Designing a minibinder against Shewanella baltica Fis

The binder covers a mostly helical surface of the DNA-binding protein Fis from Shewanella baltica, where a hydrophobic strip runs between polar side chains and loops. All structures and binding effects described here are inferred by computation rather than observed.

Target sequence: MFDQTTNTEVHQLTVGKIETANGTIKPQLLRDAVKRAVTNFFAQLDGQEAQEVYEMVLSEVEAPLLDIIMQHTRGNQTRAANMLGINRGTLRKKLKKYGMN

Starting binder, 94 residues: SEEEEAMIIKEFPDYAELTPEEKEIFRKEYRENKKELEEKIRKIEEEAGGGESEEERKKRKMRIARVNFTFALGMDLIIIYLRRKRALEEARNQ

Predicted starting complex, target first:
Amino acid sequence: MFDQTTNTEVHQLTVGKIETANGTIKPQLLRDAVKRAVTNFFAQLDGQEAQEVYEMVLSEVEAPLLDIIMQHTRGNQTRAANMLGINRGTLRKKLKKYGMN
Amino acid sequence: SEEEEAMIIKEFPDYAELTPEEKEIFRKEYRENKKELEEKIRKIEEEAGGGESEEERKKRKMRIARVNFTFALGMDLIIIYLRRKRALEEARNQ
Repeated sequence: MFDQTTNTEVHQLTVGKIETANGTIKPQLLRDAVKRAVTNFFAQLDGQEAQEVYEMVLSEVEAPLLDIIMQHTRGNQTRAANMLGINRGTLRKKLKKYGMN
Repeated sequence: SEEEEAMIIKEFPDYAELTPEEKEIFRKEYRENKKELEEKIRKIEEEAGGGESEEERKKRKMRIARVNFTFALGMDLIIIYLRRKRALEEARNQ
């Protein structure tokens, strides 16, 4: 299972909106969704200091990426590291972080 | 329901721009993920037995905010997916 007034345009691959410049033309991007979710996270804390926000956000992308790449390479860490563009030691550390070793 | 619709629009303003068919897909995902979210929150709150220190309360509040973050991000990504899928279909039909 898993997306206003005078013109309709077909959006580019990275843009989720189909409406004209005169209407509600605003690119809907992953970065905007992340910004909104982080903004709401801080609002929910209501002034309490947050901790480990970098890892909170990064893990939503990094964990599923590593999961799929390791599946694709059938566990071959050298191939996976090459596909990801990182060295094997770095990959091993990330896999340990997410319990994928 | 009307209460569910109002809540979704408040939480996810871009939902309002989905077609009726896309809204039904989103609502199905919303219900399933909200149920899971509420279960996670309930378990976190159950761990807060009597005598919770202020530091423990702050950590619990942080944990709840984190599971809400994951839920909110995931639901916004579904809206992005639905809108992009429609845009691609419309390009093919033109």

Binder helix 4 lays Met62, Ala65, Phe69 and Leu73 along the strip, which includes Fis Val34, Ala37, Phe41, Leu45 and Met56. From helix 2, binder Asp14 pairs with Fis Arg36. Every substitution is in the binder, and each mutant is built from and compared with the reference, meaning the best design so far.

1. With glutamate in place of Asp76, valine in place of Leu77 and leucine in place of Ala87, contact with Fis is predicted to strengthen. All sit in helix 4. The longer Glu76 keeps the salt bridge to Fis Arg36 and also reaches Fis Ala33, Leu87 settles against Fis Ile18, and Val77 stays peripheral. Added packing may help, but the pose also shifts, and no substitution can be credited alone. This becomes the reference.

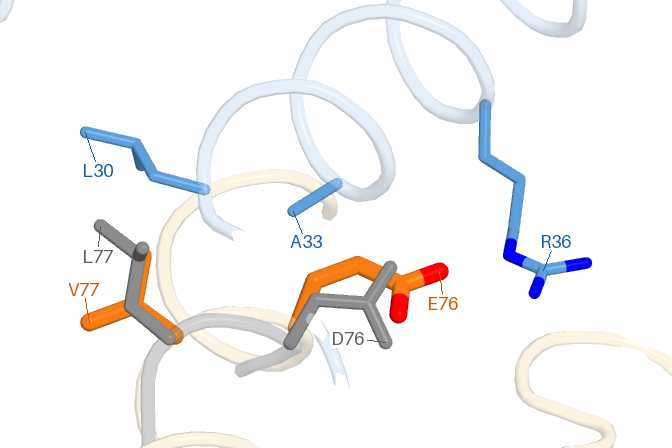
Glutamate in place of Asp76 and valine in place of Leu77 (old side chains gray, new orange), with Fis Leu30, Ala33 and Arg36 (blue). Here and below, any dashes link polar atoms that lie close in one sampled model; the text counts only contacts that most of the models share.

2. The mutant with aspartate in place of Glu11, asparagine in place of Asp14 and proline in place of Thr70 is expected to bind about as well as the reference. Asn14 trades the salt bridge to Fis Arg36 for a hydrogen bond, and Pro70 lacks the hydroxyl that bonds to Fis Glu60. New contacts with the target's N-terminus may compensate. The reference stays.

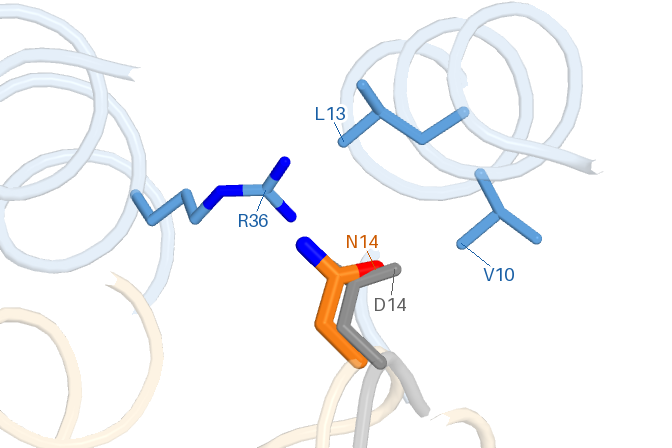
Asparagine in place of Asp14, with Fis Val10, Leu13 and Arg36 and the old binder overlaid on the new pose.

3. Threonine in place of Asn68, serine in place of Leu73 and phenylalanine in place of Arg84 leave the predicted hold looser, and are dropped. No reliable pose emerges. In the reference, Asn68 hydrogen-bonds to Fis Gln44, while Leu73 covers Fis Ala33, Val34 and Ala37. A small polar serine plausibly suits that patch poorly, though the other substitutions may contribute.

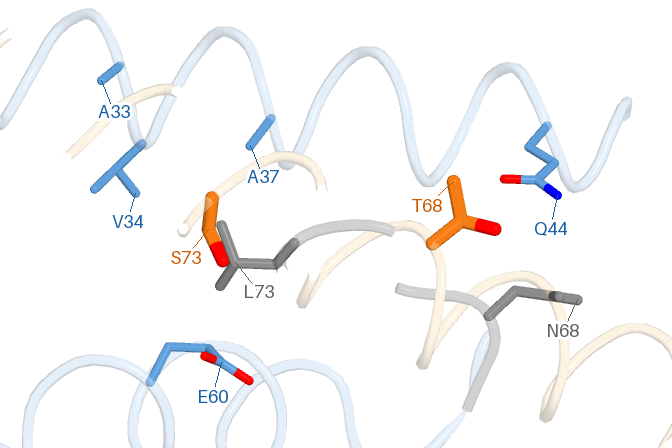
Serine in place of Leu73 and threonine in place of Asn68, with Fis Ala33, Val34, Ala37, Gln44 and Glu60.

4. With alanine in place of Asp14, lysine in place of Arg66 and methionine in place of Gly74, modelled binding is about unchanged. Lys66, in helix 4, adds a salt bridge to Fis Glu52, Ala14 gives up the one to Fis Arg36, and Met74 finds no lasting partner. Gain and loss may cancel, and the reference stands.

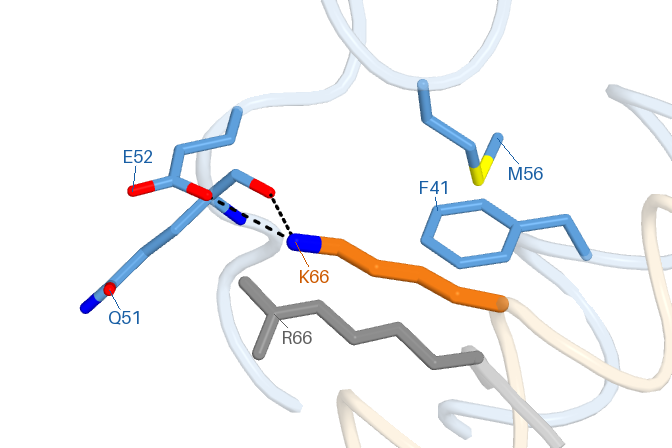
Lysine in place of Arg66, with Fis Phe41, Gln51, Glu52 and Met56.

5. The mutant with asparagine in place of Glu11, methionine in place of Asp14 and aspartate in place of Glu17 is predicted to roughly match the reference. Met14 lies against Fis Ile18 and Gln28, suggesting that packing can stand in for its lost salt bridge. Neither Asn11 nor Asp17 steadily engages Fis. Nothing is carried forward.

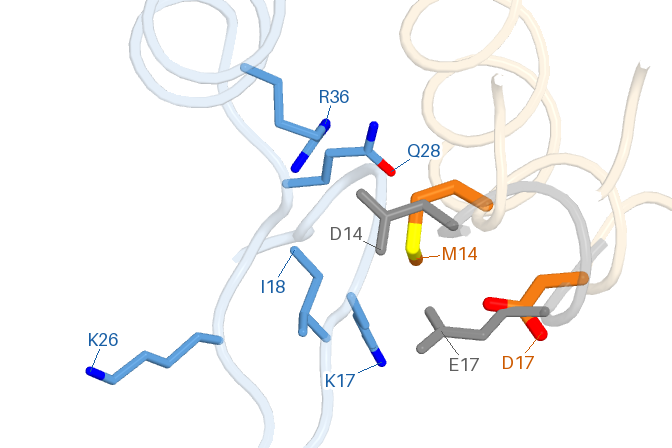
Methionine in place of Asp14 and aspartate in place of Glu17, with Fis Ile18, Gln28 and Arg36.

6. Glutamine in place of Asp14, isoleucine in place of Lys58, tryptophan in place of Met62 and tyrosine in place of Phe69 leave the computed hold far looser. The mutant cannot be placed with confidence and is discarded. In the reference, Phe69 nestles among Fis Ala37, Val38, Phe41, Met56 and Val57, and Met62 meets Fis Phe41, Leu45 and Ala50. A buried hydroxyl and a bulky indole could each disrupt this fit.

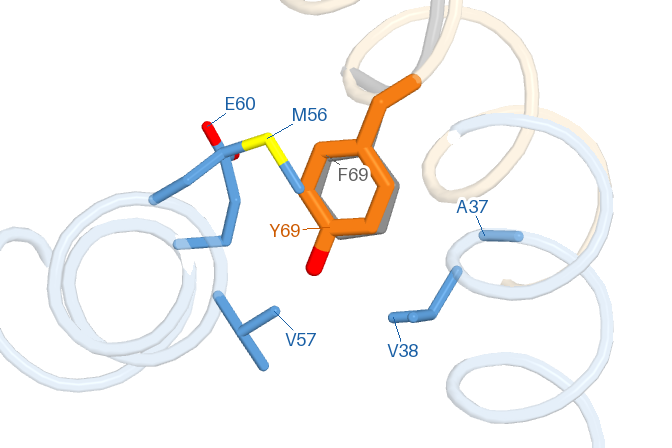
Tyrosine in place of Phe69, with Fis Ala37, Val38, Met56, Val57 and Glu60 and the old binder overlaid on the new pose.

7. With aspartate in place of Thr70, lysine in place of Arg83 and glutamine in place of Arg84, contact is expected to weaken. Thr70 hydrogen-bonds to Fis Glu60, whereas Asp70 brings a like charge beside it. Repulsion probably outweighs the new bond from Lys83 to the backbone of Fis Lys26. The reference is retained.

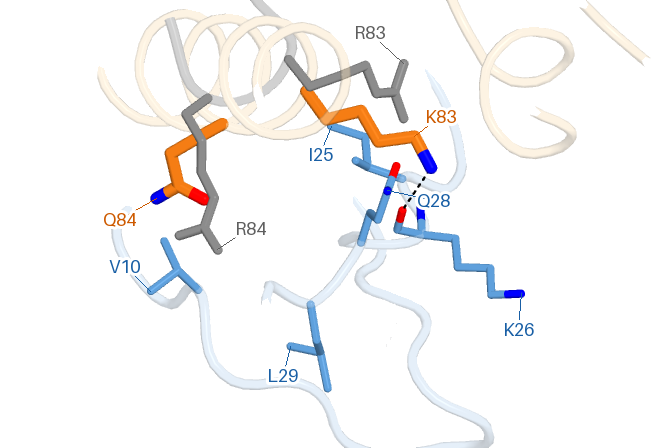
Lysine in place of Arg83 and glutamine in place of Arg84, with Fis Val10, Ile25, Lys26, Gln28 and Leu29.

8. The mutant with tyrosine in place of Pro13, serine in place of Asp14 and glutamine in place of Asn68 is predicted to bind less tightly, and is set aside. Both helix 2 positions let go of Fis Arg36, although binder Tyr15 picks it up. The longer Gln68 still touches Fis Gln44 but loses the hydrogen bond. Either loss could matter.

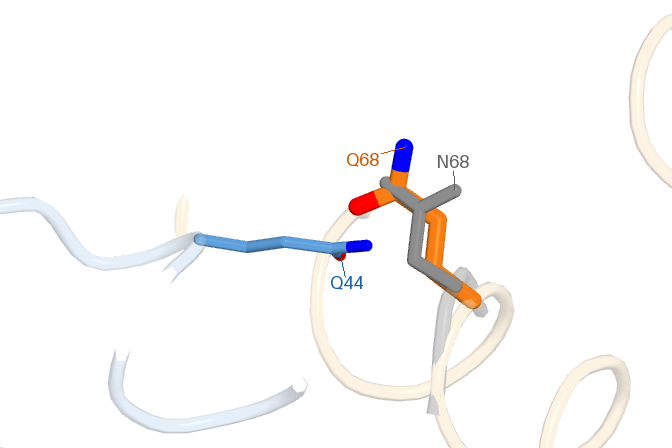
Glutamine in place of Asn68, with Fis Gln44.

9. Lysine in place of Glu32, serine in place of Thr70 and alanine in place of Leu87 leave the modelled hold much as it was. Lys32, in helix 3, has no stable contact with Fis. Ser70 preserves the hydrogen bond to Fis Glu60. Ala87 loses Fis Ile18, so that packing looks dispensable in this combination. The reference stays.

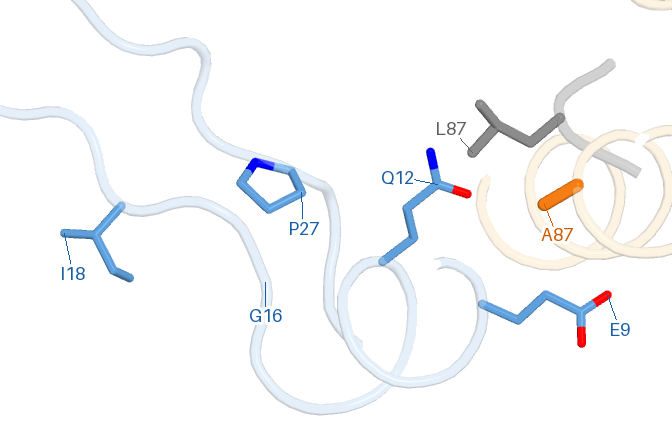
Alanine in place of Leu87, with Fis Glu9, Gln12 and Ile18.

10. With lysine in place of Arg66, glutamine in place of Arg83 and alanine in place of Leu87, binding is expected to stay about level. Lys66 again pairs with Fis Glu52, and Gln83 bonds to the backbone of Fis Gln28. Binder Thr70 and Ile80 lose packing against Fis Glu60 and Leu29 respectively, perhaps offsetting those gains. The mutant is not kept.

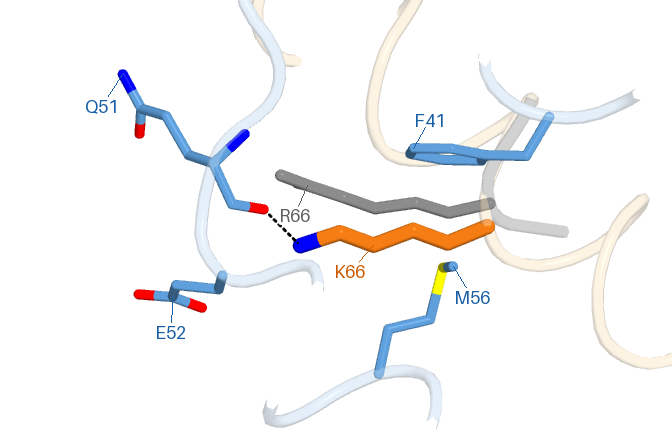
Lysine in place of Arg66, with Fis Phe41, Gln51, Glu52 and Met56.

11. The mutant with lysine in place of Glu36, lysine in place of Arg66, glutamine in place of Ala72 and alanine in place of Leu88 is predicted to bind more tightly. Where alanine makes no lasting contact, Gln72 reaches from helix 4 to Fis Ala37 and Asn40, hydrogen-bonding to the latter. Lys66 adds Fis Phe41 and Glu52, while binder positions 36 and 88 stay off the interface. Since Lys66 also appears in two neutral mutants, Gln72 is the likelier contributor, though it is not tested alone. This becomes the reference.

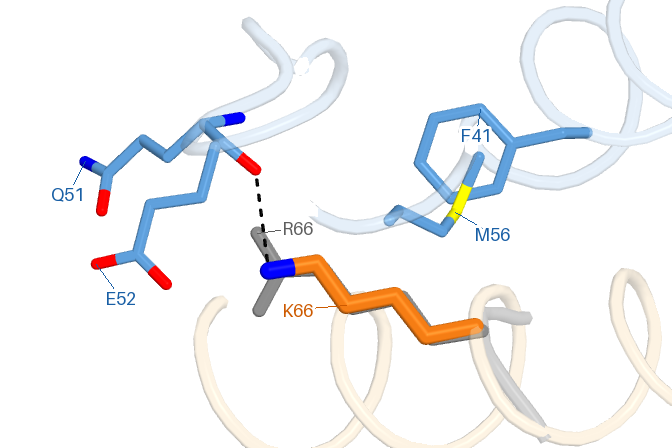
Lysine in place of Arg66, with Fis Phe41, Gln51, Glu52 and Met56 and the old binder overlaid on the new pose.

12. Alanine in place of Lys10, glutamate in place of Asp14 and phenylalanine in place of Gln72 leave the predicted hold about the same. Ala10 makes no persistent contact, and Glu14 keeps aspartate's partners. Phe72 loses the hydrogen bond but spreads over Fis Arg36, Ala37 and Asn40, which may be an even exchange. The reference stands.

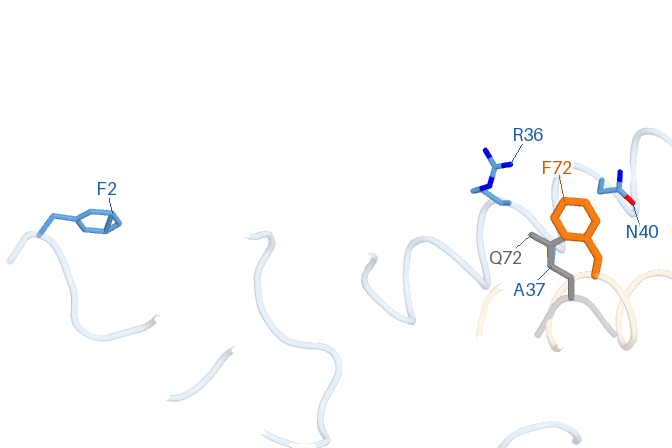
Phenylalanine in place of Gln72, with Fis Phe2, Arg36, Ala37 and Asn40.

13. With tyrosine in place of Asp14, valine in place of Leu37 and glutamine in place of Arg83, contact is expected to strengthen. Tyr14 gives up the salt bridge and rests against Fis Gln28 and Arg36, whose flat end groups can suit an aromatic ring. Val37, in helix 3, is off the interface, and Gln83 only grazes Fis Gln28. The pose shifts too, so the cause is uncertain. All three enter the reference.

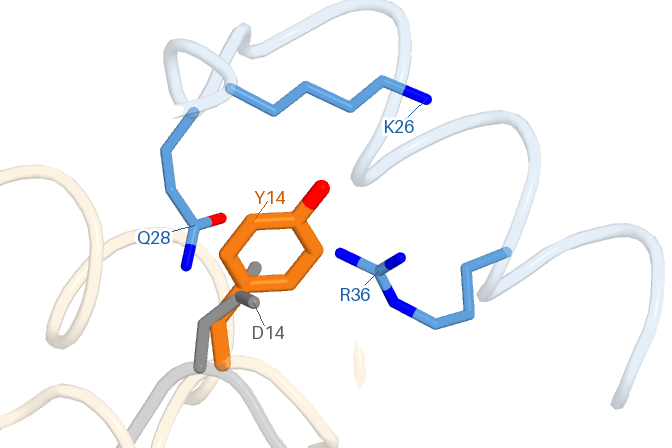
Tyrosine in place of Asp14, with Fis Lys26, Gln28 and Arg36.

14. The mutant with alanine in place of Met7, valine in place of Tyr14 and alanine in place of Ile25 is computed to bind about as well as the reference, which stays. Val14 keeps Fis Gln28 but loses Fis Arg36, and neither alanine engages the target. Binder Lys66 loses its polar contacts, while Lys61 and Leu87 gain packing. The ring at position 14 thus seems replaceable.

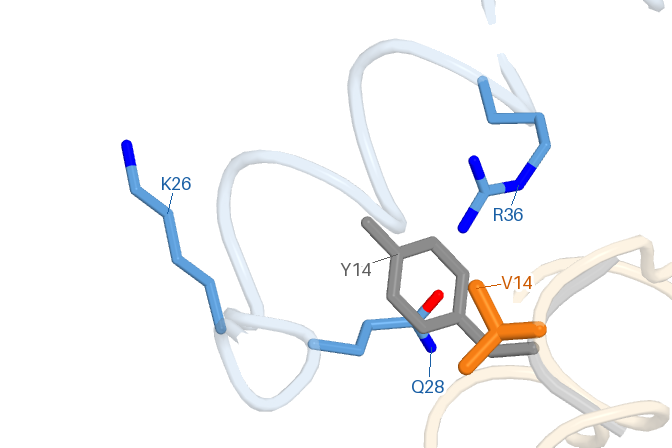
Valine in place of Tyr14, with Fis Lys26, Gln28 and Arg36.

15. Histidine in place of Tyr14, serine in place of Lys58 and asparagine in place of Arg86 leave the predicted hold looser, and are dropped. His14 hydrogen-bonds to Fis Gln28 and Arg36, Ser58 adds a bond to Fis Gln48, and Asn86 stays clear. Some packing is lost, including binder Gln72 against Fis Asn40, but the contacts do not clearly explain the decline.

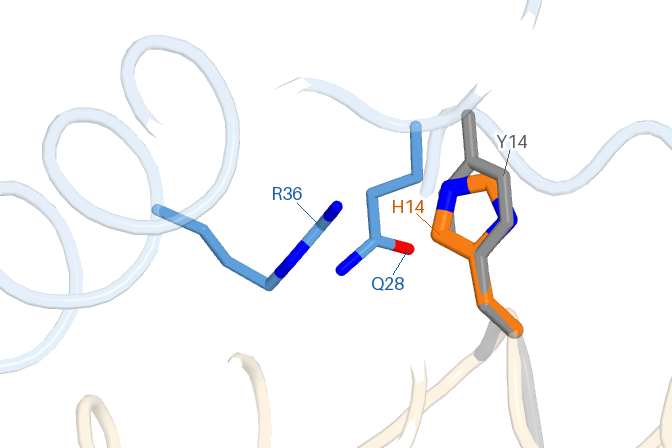
Histidine in place of Tyr14, with Fis Gln28 and Arg36 and the old binder overlaid on the new pose.

16. With glutamine in place of Met62, proline in place of Ala65 and phenylalanine in place of Lys66, contact is predicted to weaken greatly. Polar Gln62 abandons Fis Phe41, Leu45 and Ala50, and Phe66 loses the bonds to Fis Gln51 and Glu52. Proline may also distort helix 4, consistent with binder Lys58 and Lys61 losing their hydrogen bonds to Fis. The reference is retained.

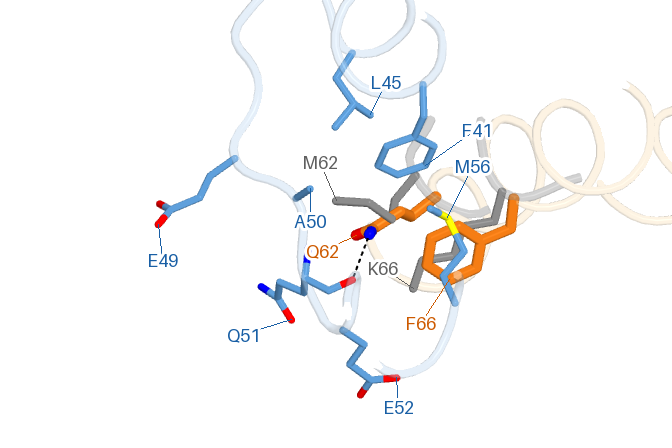
Phenylalanine in place of Lys66 and glutamine in place of Met62, with Fis Phe41, Leu45, Ala50, Gln51, Glu52 and Met56.

The best design is mutant 13, which inherits the substitutions of mutants 1 and 11. It is predicted to bind far better than the start, with moderate confidence in the modelled interface.

Final sequence: SEEEEAMIIKEFPYYAELTPEEKEIFRKEYRENKKKVEEKIRKIEEEAGGGESEEERKKRKMRIAKVNFTFQLGMEVIIIYLQRKRLAEEARNQ

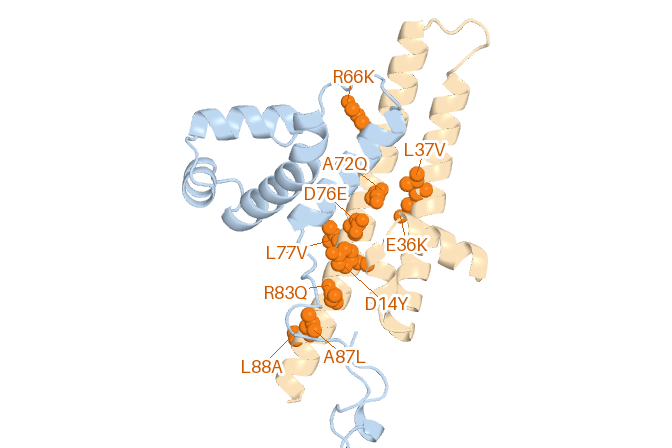
The final complex, with Fis pale blue, the binder pale orange and side chains that differ from the start as orange spheres.

The predictions favor a nonpolar face on binder helix 4, with Met62, Ala65, Phe69 and Leu73 covering the Fis strip. Around it they favor matched polar partners: Lys66 for Fis Glu52, Asn68 for Fis Gln44, an uncharged residue such as threonine or serine at 70 for Fis Glu60, and Glu76 for Fis Arg36. Binder position 72 suits a side chain that reaches Fis Asn40, either glutamine or phenylalanine, and position 14 is tolerant, with tyrosine or valine against Fis Gln28 in the best-predicted designs.

Because the substitutions come in groups, the warnings are also inferences. The predictions disfavor enlarging the nonpolar core residues or making them polar, an acid facing Fis Glu60, and possibly proline at binder position 65, although a mutant with proline at 70 is tolerated.